# Antibody substitutions against mycothiol acetyltransferase

The target is the N-acetyltransferase domain of mycothiol acetyltransferase from Nocardia farcinica.

Target sequence: ITVRWTQRLDGETADAVRELLAAASAADGVAPVSEQAVLSLGEPGAARHLLAEHDGELAGYANLVPAHGDHPAMAEAAVAPARRGRGIGTALVREALAAGGADARVWAHGDRPAAKAVAARLGLRTARELWQMRRSLA

Starting antibody Fv, numbered sequentially along each chain: VH: QVQLQESGPGLVKPSETLSLTCTVSGFSVSSFGWHWVRQAPGKGLEWLGVIYGPTHTSYNTPFTSRLTISVDTSKNQFSLKLSSVTAADTAVYYCARFPYPGKYHWGQGTLVTVSS VL: EIVLTQSPDFQSVTPKEKVTITCRASQSVDTLLHWYQQKPDQSPKLLIKHGSTLESGIPSRFSGSGSGTDFTLTINSLEAEDAATYYCQQKFSSPYTFGQGTKLEIK

This is the structural model for those sequences.
Amino acid sequence: ITVRWTQRLDGETADAVRELLAAASAADGVAPVSEQAVLSLGEPGAARHLLAEHDGELAGYANLVPAHGDHPAMAEAAVAPARRGRGIGTALVREALAAGGADARVWAHGDRPAAKAVAARLGLRTARELWQMRRSLA
Amino acid sequence: QVQLQESGPGLVKPSETLSLTCTVSGFSVSSFGWHWVRQAPGKGLEWLGVIYGPTHTSYNTPFTSRLTISVDTSKNQFSLKLSSVTAADTAVYYCARFPYPGKYHWGQGTLVTVSS
Amino acid sequence: EIVLTQSPDFQSVTPKEKVTITCRASQSVDTLLHWYQQKPDQSPKLLIKHGSTLESGIPSRFSGSGSGTDFTLTINSLEAEDAATYYCQQKFSSPYTFGQGTKLEIK
Repeated sequence: ITVRWTQRLDGETADAVRELLAAASAADGVAPVSEQAVLSLGEPGAARHLLAEHDGELAGYANLVPAHGDHPAMAEAAVAPARRGRGIGTALVREALAAGGADARVWAHGDRPAAKAVAARLGLRTARELWQMRRSLA
Repeated sequence: QVQLQESGPGLVKPSETLSLTCTVSGFSVSSFGWHWVRQAPGKGLEWLGVIYGPTHTSYNTPFTSRLTISVDTSKNQFSLKLSSVTAADTAVYYCARFPYPGKYHWGQGTLVTVSS
Repeated sequence: EIVLTQSPDFQSVTPKEKVTITCRASQSVDTLLHWYQQKPDQSPKLLIKHGSTLESGIPSRFSGSGSGTDFTLTINSLEAEDAATYYCQQKFSSPYTFGQGTKLEIK
């Protein structure tokens, strides 16, 4: 598993991420990341992008918006459905939290059993239960 | 094996809406990015746009006001609608998938003629 | 948008000769440039991706080179079946534009 940060995605990489997110949405029945995170794939901005690769293919993605104003750093992560159960989600969340700082939060929309396992491994508590229970597709 | 096939009317009147459908086999239409490309007779290839899942689209600049790409998951199809057509929209229309990594897939193409 | 300009627009060539087609981008596309072959009445066929990577099933007489703004497609010993129109496409930034095409004919 290889992970790397980037501030900007080229078109081919952004498209690969969009396909990963579409596959995750289809598998989980909910959007894996917020609409704002999806829009950030095509435009420069404050968001940082974390890419996880396995066997030369994109296997996972995390979006990190740094802390700003009263808002803590916020991360959202997704793992390709065909690549789940291999520690990719844990690697993404660990790396995003390290970059986001002490008050960083992680939002997990789908694959809830895996999200709970990652939280347990990393010693995270669920910040406001509604975040993990939010099932809005919008 | 992934297969893509375009279907729709071959003739459309000026000012009306061109409507085409691409039927996908081998992959779920909801899980990937799906592209439309066209080629006017005797001219080069022109990328029109892409859809990822049911809601995220990106269109080539000249088409942003006229082009809609959408997905029908129940039929495993994605569609193109191009409004207010003129003779300049006469072209062979291709649906396609351009994965990375992976093999590119093109439909056979379907000619649409815009004429009175 | 990134404009791709191919050269030449048209070339008449003899079998067994070396053919070179160029593609110049209006700004850097790194290595994210692909080459296609299109024969009459057929869909485009991917030959080269990422500037130089030969697609599976494509004859080794085809090769690609370049990065940034200047790219080259080479056919080292032209076969009669290589008569076609060739297009470059960039995948660096949406919209994913194509070059205007280069038509090769056999003398």

All structures and outcomes here are model predictions, and none has been tested in an experiment.

1. Light p.Tyr96His, in CDR-L3, ranks worse than the starting design. The tyrosine rests against target Gly11 and Asp15, forming hydrogen bonds to Asp15 and to the backbone of Gly11. Histidine is shorter and may fit this spot poorly, but the variant cannot be placed reliably, so its contacts are unknown. The starting design remains the current lead.

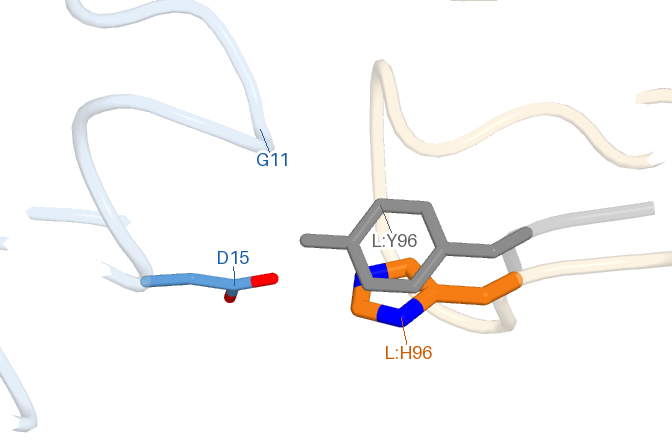
Light p.Tyr96His beside target Gly11 and Asp15, with the old side chain in gray, the new one in orange and target residues in blue. Only one of the repeated predictions is pictured each time, with dashes for its possible hydrogen bonds; only those that persist from model to model count as bonds in the text.

2. Heavy p.Phe32Tyr, in CDR-H1, outperforms the starting design in silico and becomes the current lead. Both rings lie against target Glu19. The added hydroxyl may suit the polar surroundings of a glutamate, although no new hydrogen bond to the target appears to explain the gain.

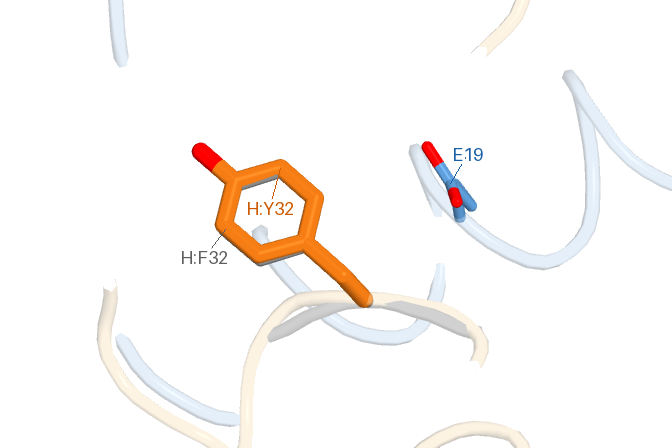
Heavy p.Phe32Tyr with target Glu19.

3. Heavy p.Ser30Trp, also in CDR-H1, is strongly disfavored by the calculation and is dropped. The serine only grazes Ala22 and Ala26 on the target helix, and with tryptophan the binding geometry becomes uncertain. A plausible reading is that this edge of the interface has too little room for a bulky indole ring.

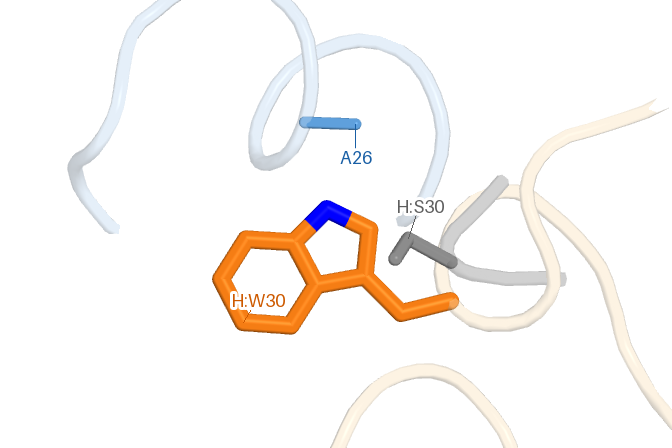
Heavy p.Ser30Trp with target Ala26.

4. For heavy p.Arg97Asn, at the base of CDR-H3, the predicted effect is negative. Arginine forms a salt bridge with target Glu19, whereas asparagine makes no lasting contact with the target. The shorter, neutral side chain probably lacks both the reach and the charge to complement that carboxylate. The current lead keeps its arginine.

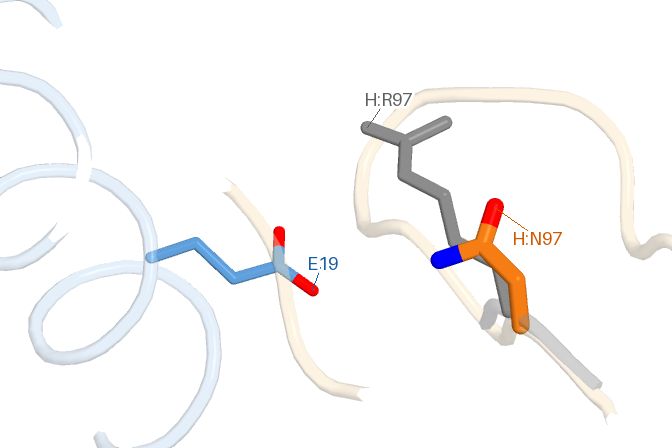
Heavy p.Arg97Asn with target Glu19.

5. Next door, heavy p.Phe98Asn ranks far worse than the current lead and is set aside. Direct contacts do not explain this, since the phenylalanine has no consistent partner on the target and the variant has no dependable modelled position. The ring may instead support the shape of CDR-H3 or the packing between the heavy and light domains.

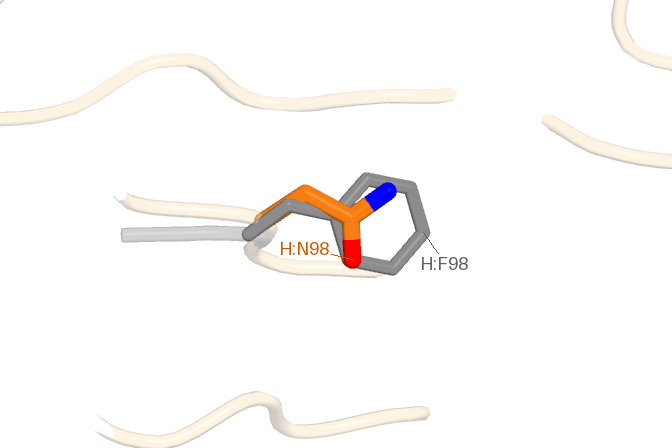
Heavy p.Phe98Asn, with the variant superimposed on the earlier design's pose and no target residue near enough to draw.

6. With heavy p.His56Met, in CDR-H2, the antibody is predicted to bind more tightly. In the current lead, the histidine leans only on target Val38. Methionine keeps that contact and also reaches target Arg18 and Ala22. Its flexible, nonpolar chain likely suits a patch formed by valine, alanine and the hydrocarbon part of arginine. The substitution is carried forward alongside heavy Tyr32.

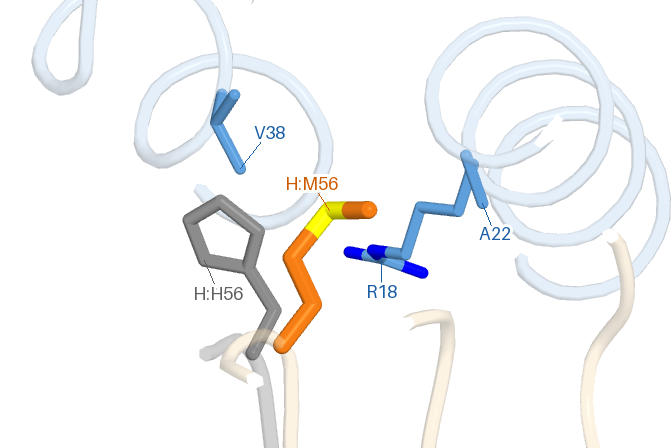
Heavy p.His56Met with target Arg18, Ala22 and Val38.

7. Heavy p.Ser30Asn leaves the ranking essentially unchanged, so serine stays. Asparagine brushes target Ala22 and Ala26 just as lightly as serine does. Taken with the tryptophan result, this suggests that the position accepts a modest polar side chain but has a size limit.

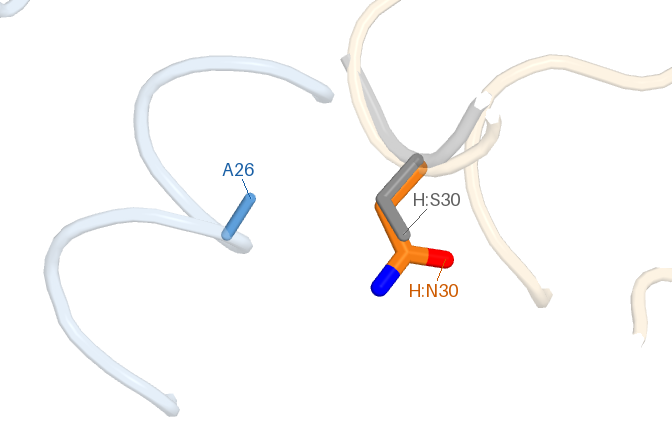
Heavy p.Ser30Asn with target Ala26.

8. The CDR-H2 variant heavy p.Tyr52Asn is predicted to bind much more weakly and is not kept. Tyrosine spreads across target Asp15, Arg18 and Glu19 and forms a hydrogen bond to Asp15. No trustworthy arrangement emerges with asparagine, perhaps because a small amide cannot cover the face of the helix as an aromatic ring does.

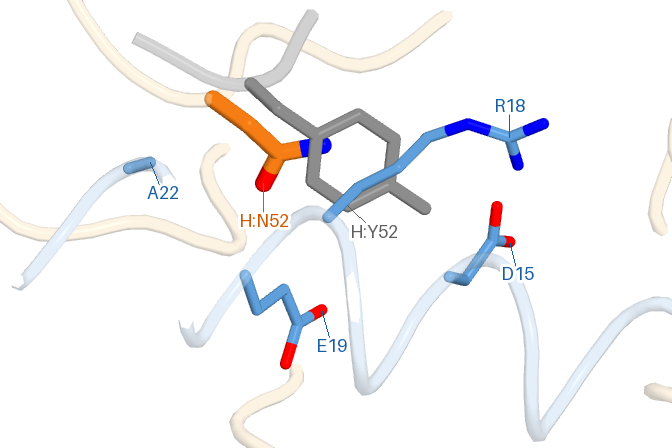
Heavy p.Tyr52Asn with target Asp15, Arg18, Glu19 and Ala22.

9. Light p.Asp30Ser, in CDR-L1, has a roughly neutral predicted effect. The aspartate makes only glancing contact with target Arg8, and serine has no persistent contact at all. Despite their opposite charges, the original pair seems to contribute little. The current lead is unchanged.

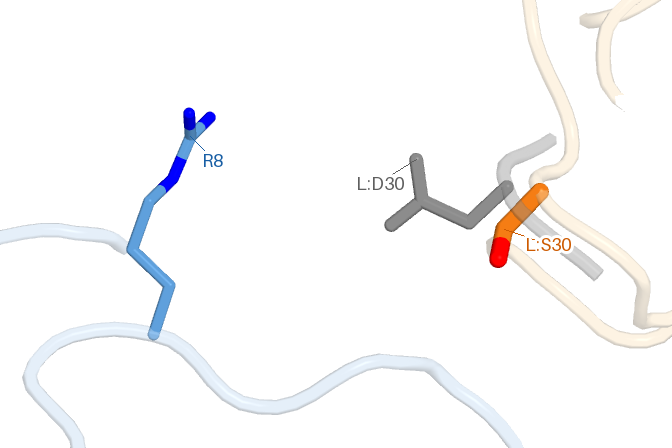
Light p.Asp30Ser with target Arg8.

10. Light p.Phe92Leu, in CDR-L3, ranks about level with the current lead and is not adopted. Phenylalanine sits against target Arg8 in the current lead, while leucine sits against target Asp10. Both keep a backbone-to-backbone hydrogen bond with target Gly11. That bond needs no particular side chain, which may explain the tolerance.

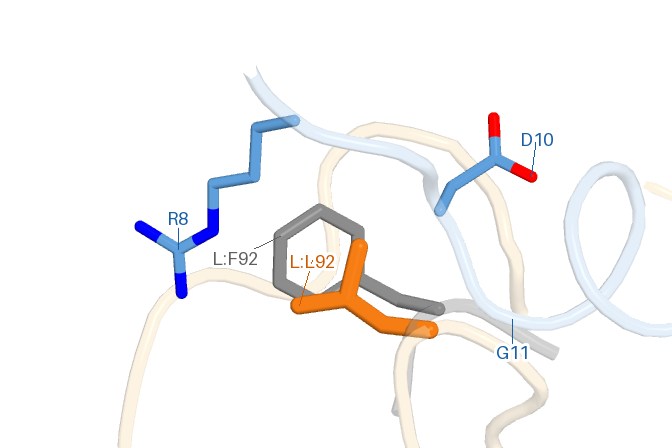
Light p.Phe92Leu with target Arg8, Asp10 and Gly11.

11. Light p.Tyr96Asp is neither favored nor disfavored by the calculation, and tyrosine is retained. The tyrosine's packing and hydrogen bonds with target Gly11 and Asp15 give way to a negative charge close to Asp15. Light His34 also loses a hydrogen bond to target Glu12. These changes look costly, so the contacts do not account for the tie. It also means that losing the tyrosine's contacts cannot alone explain why histidine ranks worse here.

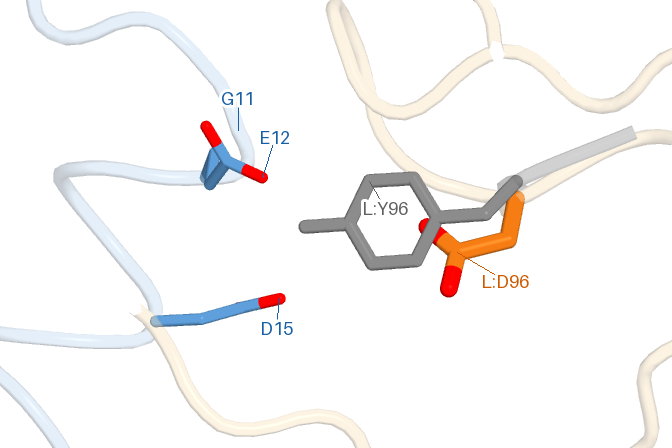
Light p.Tyr96Asp with target Gly11, Glu12 and Asp15.

12. Heavy p.Tyr52Phe outperforms the current lead in silico by a wide margin and replaces it. The ring still covers target Asp15, Arg18 and Glu19, but the hydrogen bond to Asp15 disappears, as does a salt bridge between light Lys91 and that same aspartate. Lost bonds do not readily explain a gain. One possibility is that burying the hydroxyl costs more than its hydrogen bond repays. Together with the asparagine variant, this points to the ring as the useful feature.

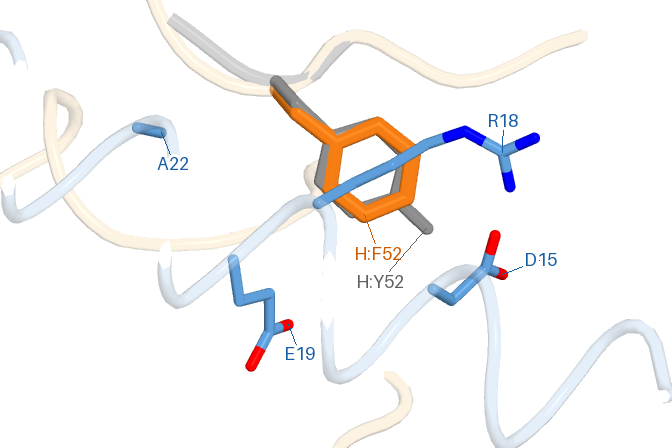
Heavy p.Tyr52Phe with target Asp15, Arg18, Glu19 and Ala22.

13. Light p.Leu32Asn, in CDR-L1, makes little difference to the ranking. Leucine nestles against target Asp10 and Glu12, while asparagine exchanges that packing for a hydrogen bond to Asp10. The two ways of meeting this acidic patch appear to be worth about the same, and leucine stays.

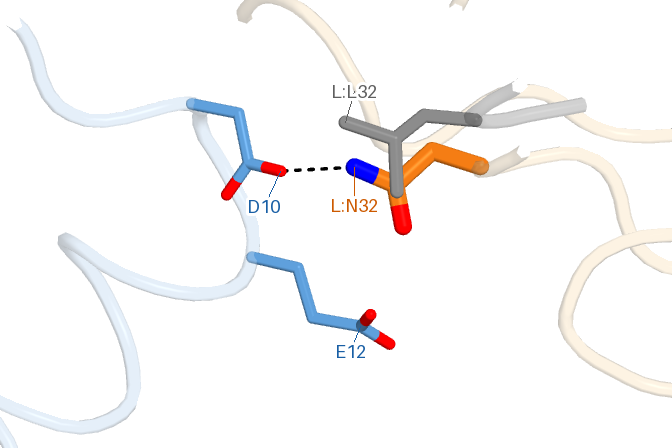
Light p.Leu32Asn with target Asp10 and Glu12.

14. Heavy p.Gly53Tyr, in CDR-H2, performs about as well as the current lead in silico and is not carried forward. Glycine scarcely reaches target Ala22, whereas tyrosine lies against target Ser25 and Ala26 farther along the helix. The extra contact may be too peripheral to matter, or it may be offset by losing the backbone freedom of glycine.

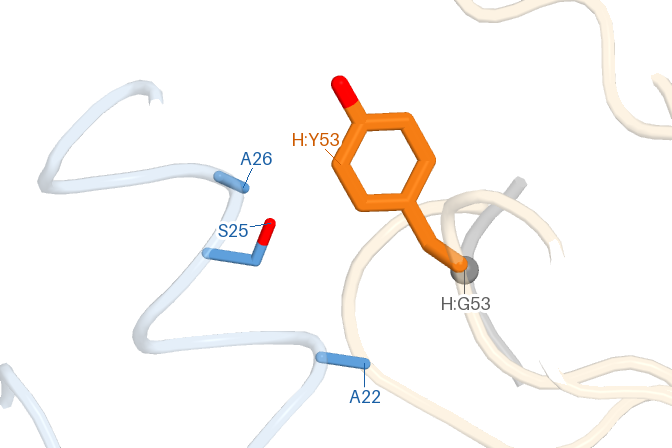
Heavy p.Gly53Tyr with target Ala22, Ser25 and Ala26.

15. Heavy p.Tyr100Gln, in CDR-H3, is predicted to bind about as tightly as the current lead. Both side chains press against target Glu12, suggesting that this contact does not require an aromatic ring. Tyrosine remains in place.

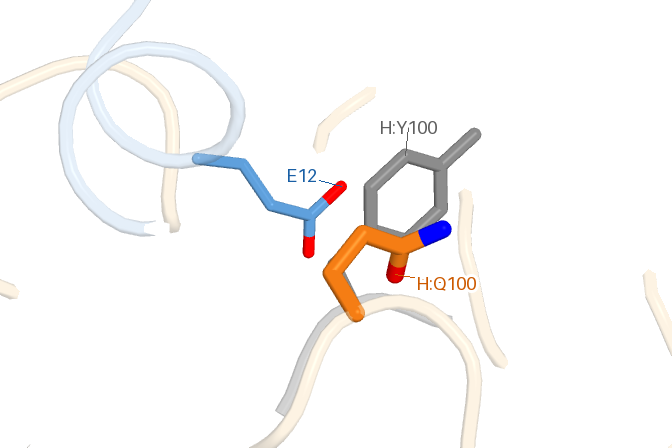
Heavy p.Tyr100Gln with target Glu12.

The best design overall is variant 12, carrying heavy p.Phe32Tyr/p.Tyr52Phe/p.His56Met with an unchanged light chain. It ranks far better than the start, and its interface is predicted with confidence.

Final sequence: VH: QVQLQESGPGLVKPSETLSLTCTVSGFSVSSYGWHWVRQAPGKGLEWLGVIFGPTMTSYNTPFTSRLTISVDTSKNQFSLKLSSVTAADTAVYYCARFPYPGKYHWGQGTLVTVSS VL: EIVLTQSPDFQSVTPKEKVTITCRASQSVDTLLHWYQQKPDQSPKLLIKHGSTLESGIPSRFSGSGSGTDFTLTINSLEAEDAATYYCQQKFSSPYTFGQGTKLEIK

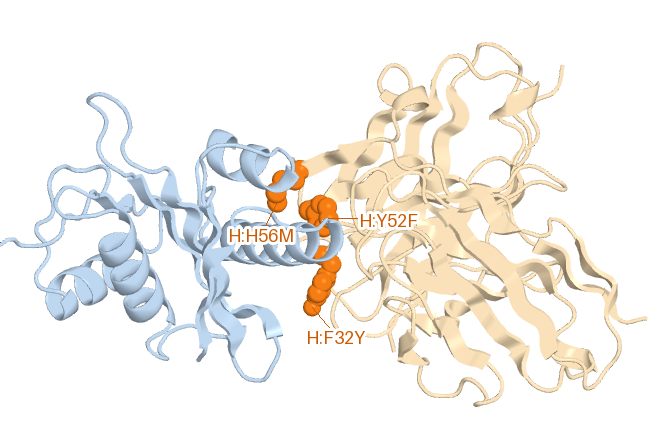
The whole final complex, with the target in pale blue, the binder in pale orange and the side chains that differ from the start as orange spheres.

Although this site is rich in charge, the predictions favor nonpolar packing along its helix. Heavy position 52 does best with phenylalanine over target Asp15, Arg18 and Glu19, and heavy position 56 with a flexible methionine against target Arg18, Ala22 and Val38. Around target Glu19, tyrosine is preferred at heavy position 32, and the backbone of heavy Gly33 supplies a hydrogen bond. Heavy Arg97 is also favored over asparagine, though its salt bridge is not among the final modelled contacts.

The light chain holds the start of the helix, with hydrogen bonds from light His50 and the backbone of light Lys91 to target Glu12, from the backbone of light Phe92 to target Gly11, and from light Tyr96 to target Gly11 and Asp15. Light positions 30, 32 and 92 and heavy positions 53 and 100 each tolerate the alternative tried, without gain. The predictions argue against tryptophan at heavy position 30, histidine at light position 96, and trading the aromatic ring at heavy position 52 or 98 for a small polar side chain such as asparagine.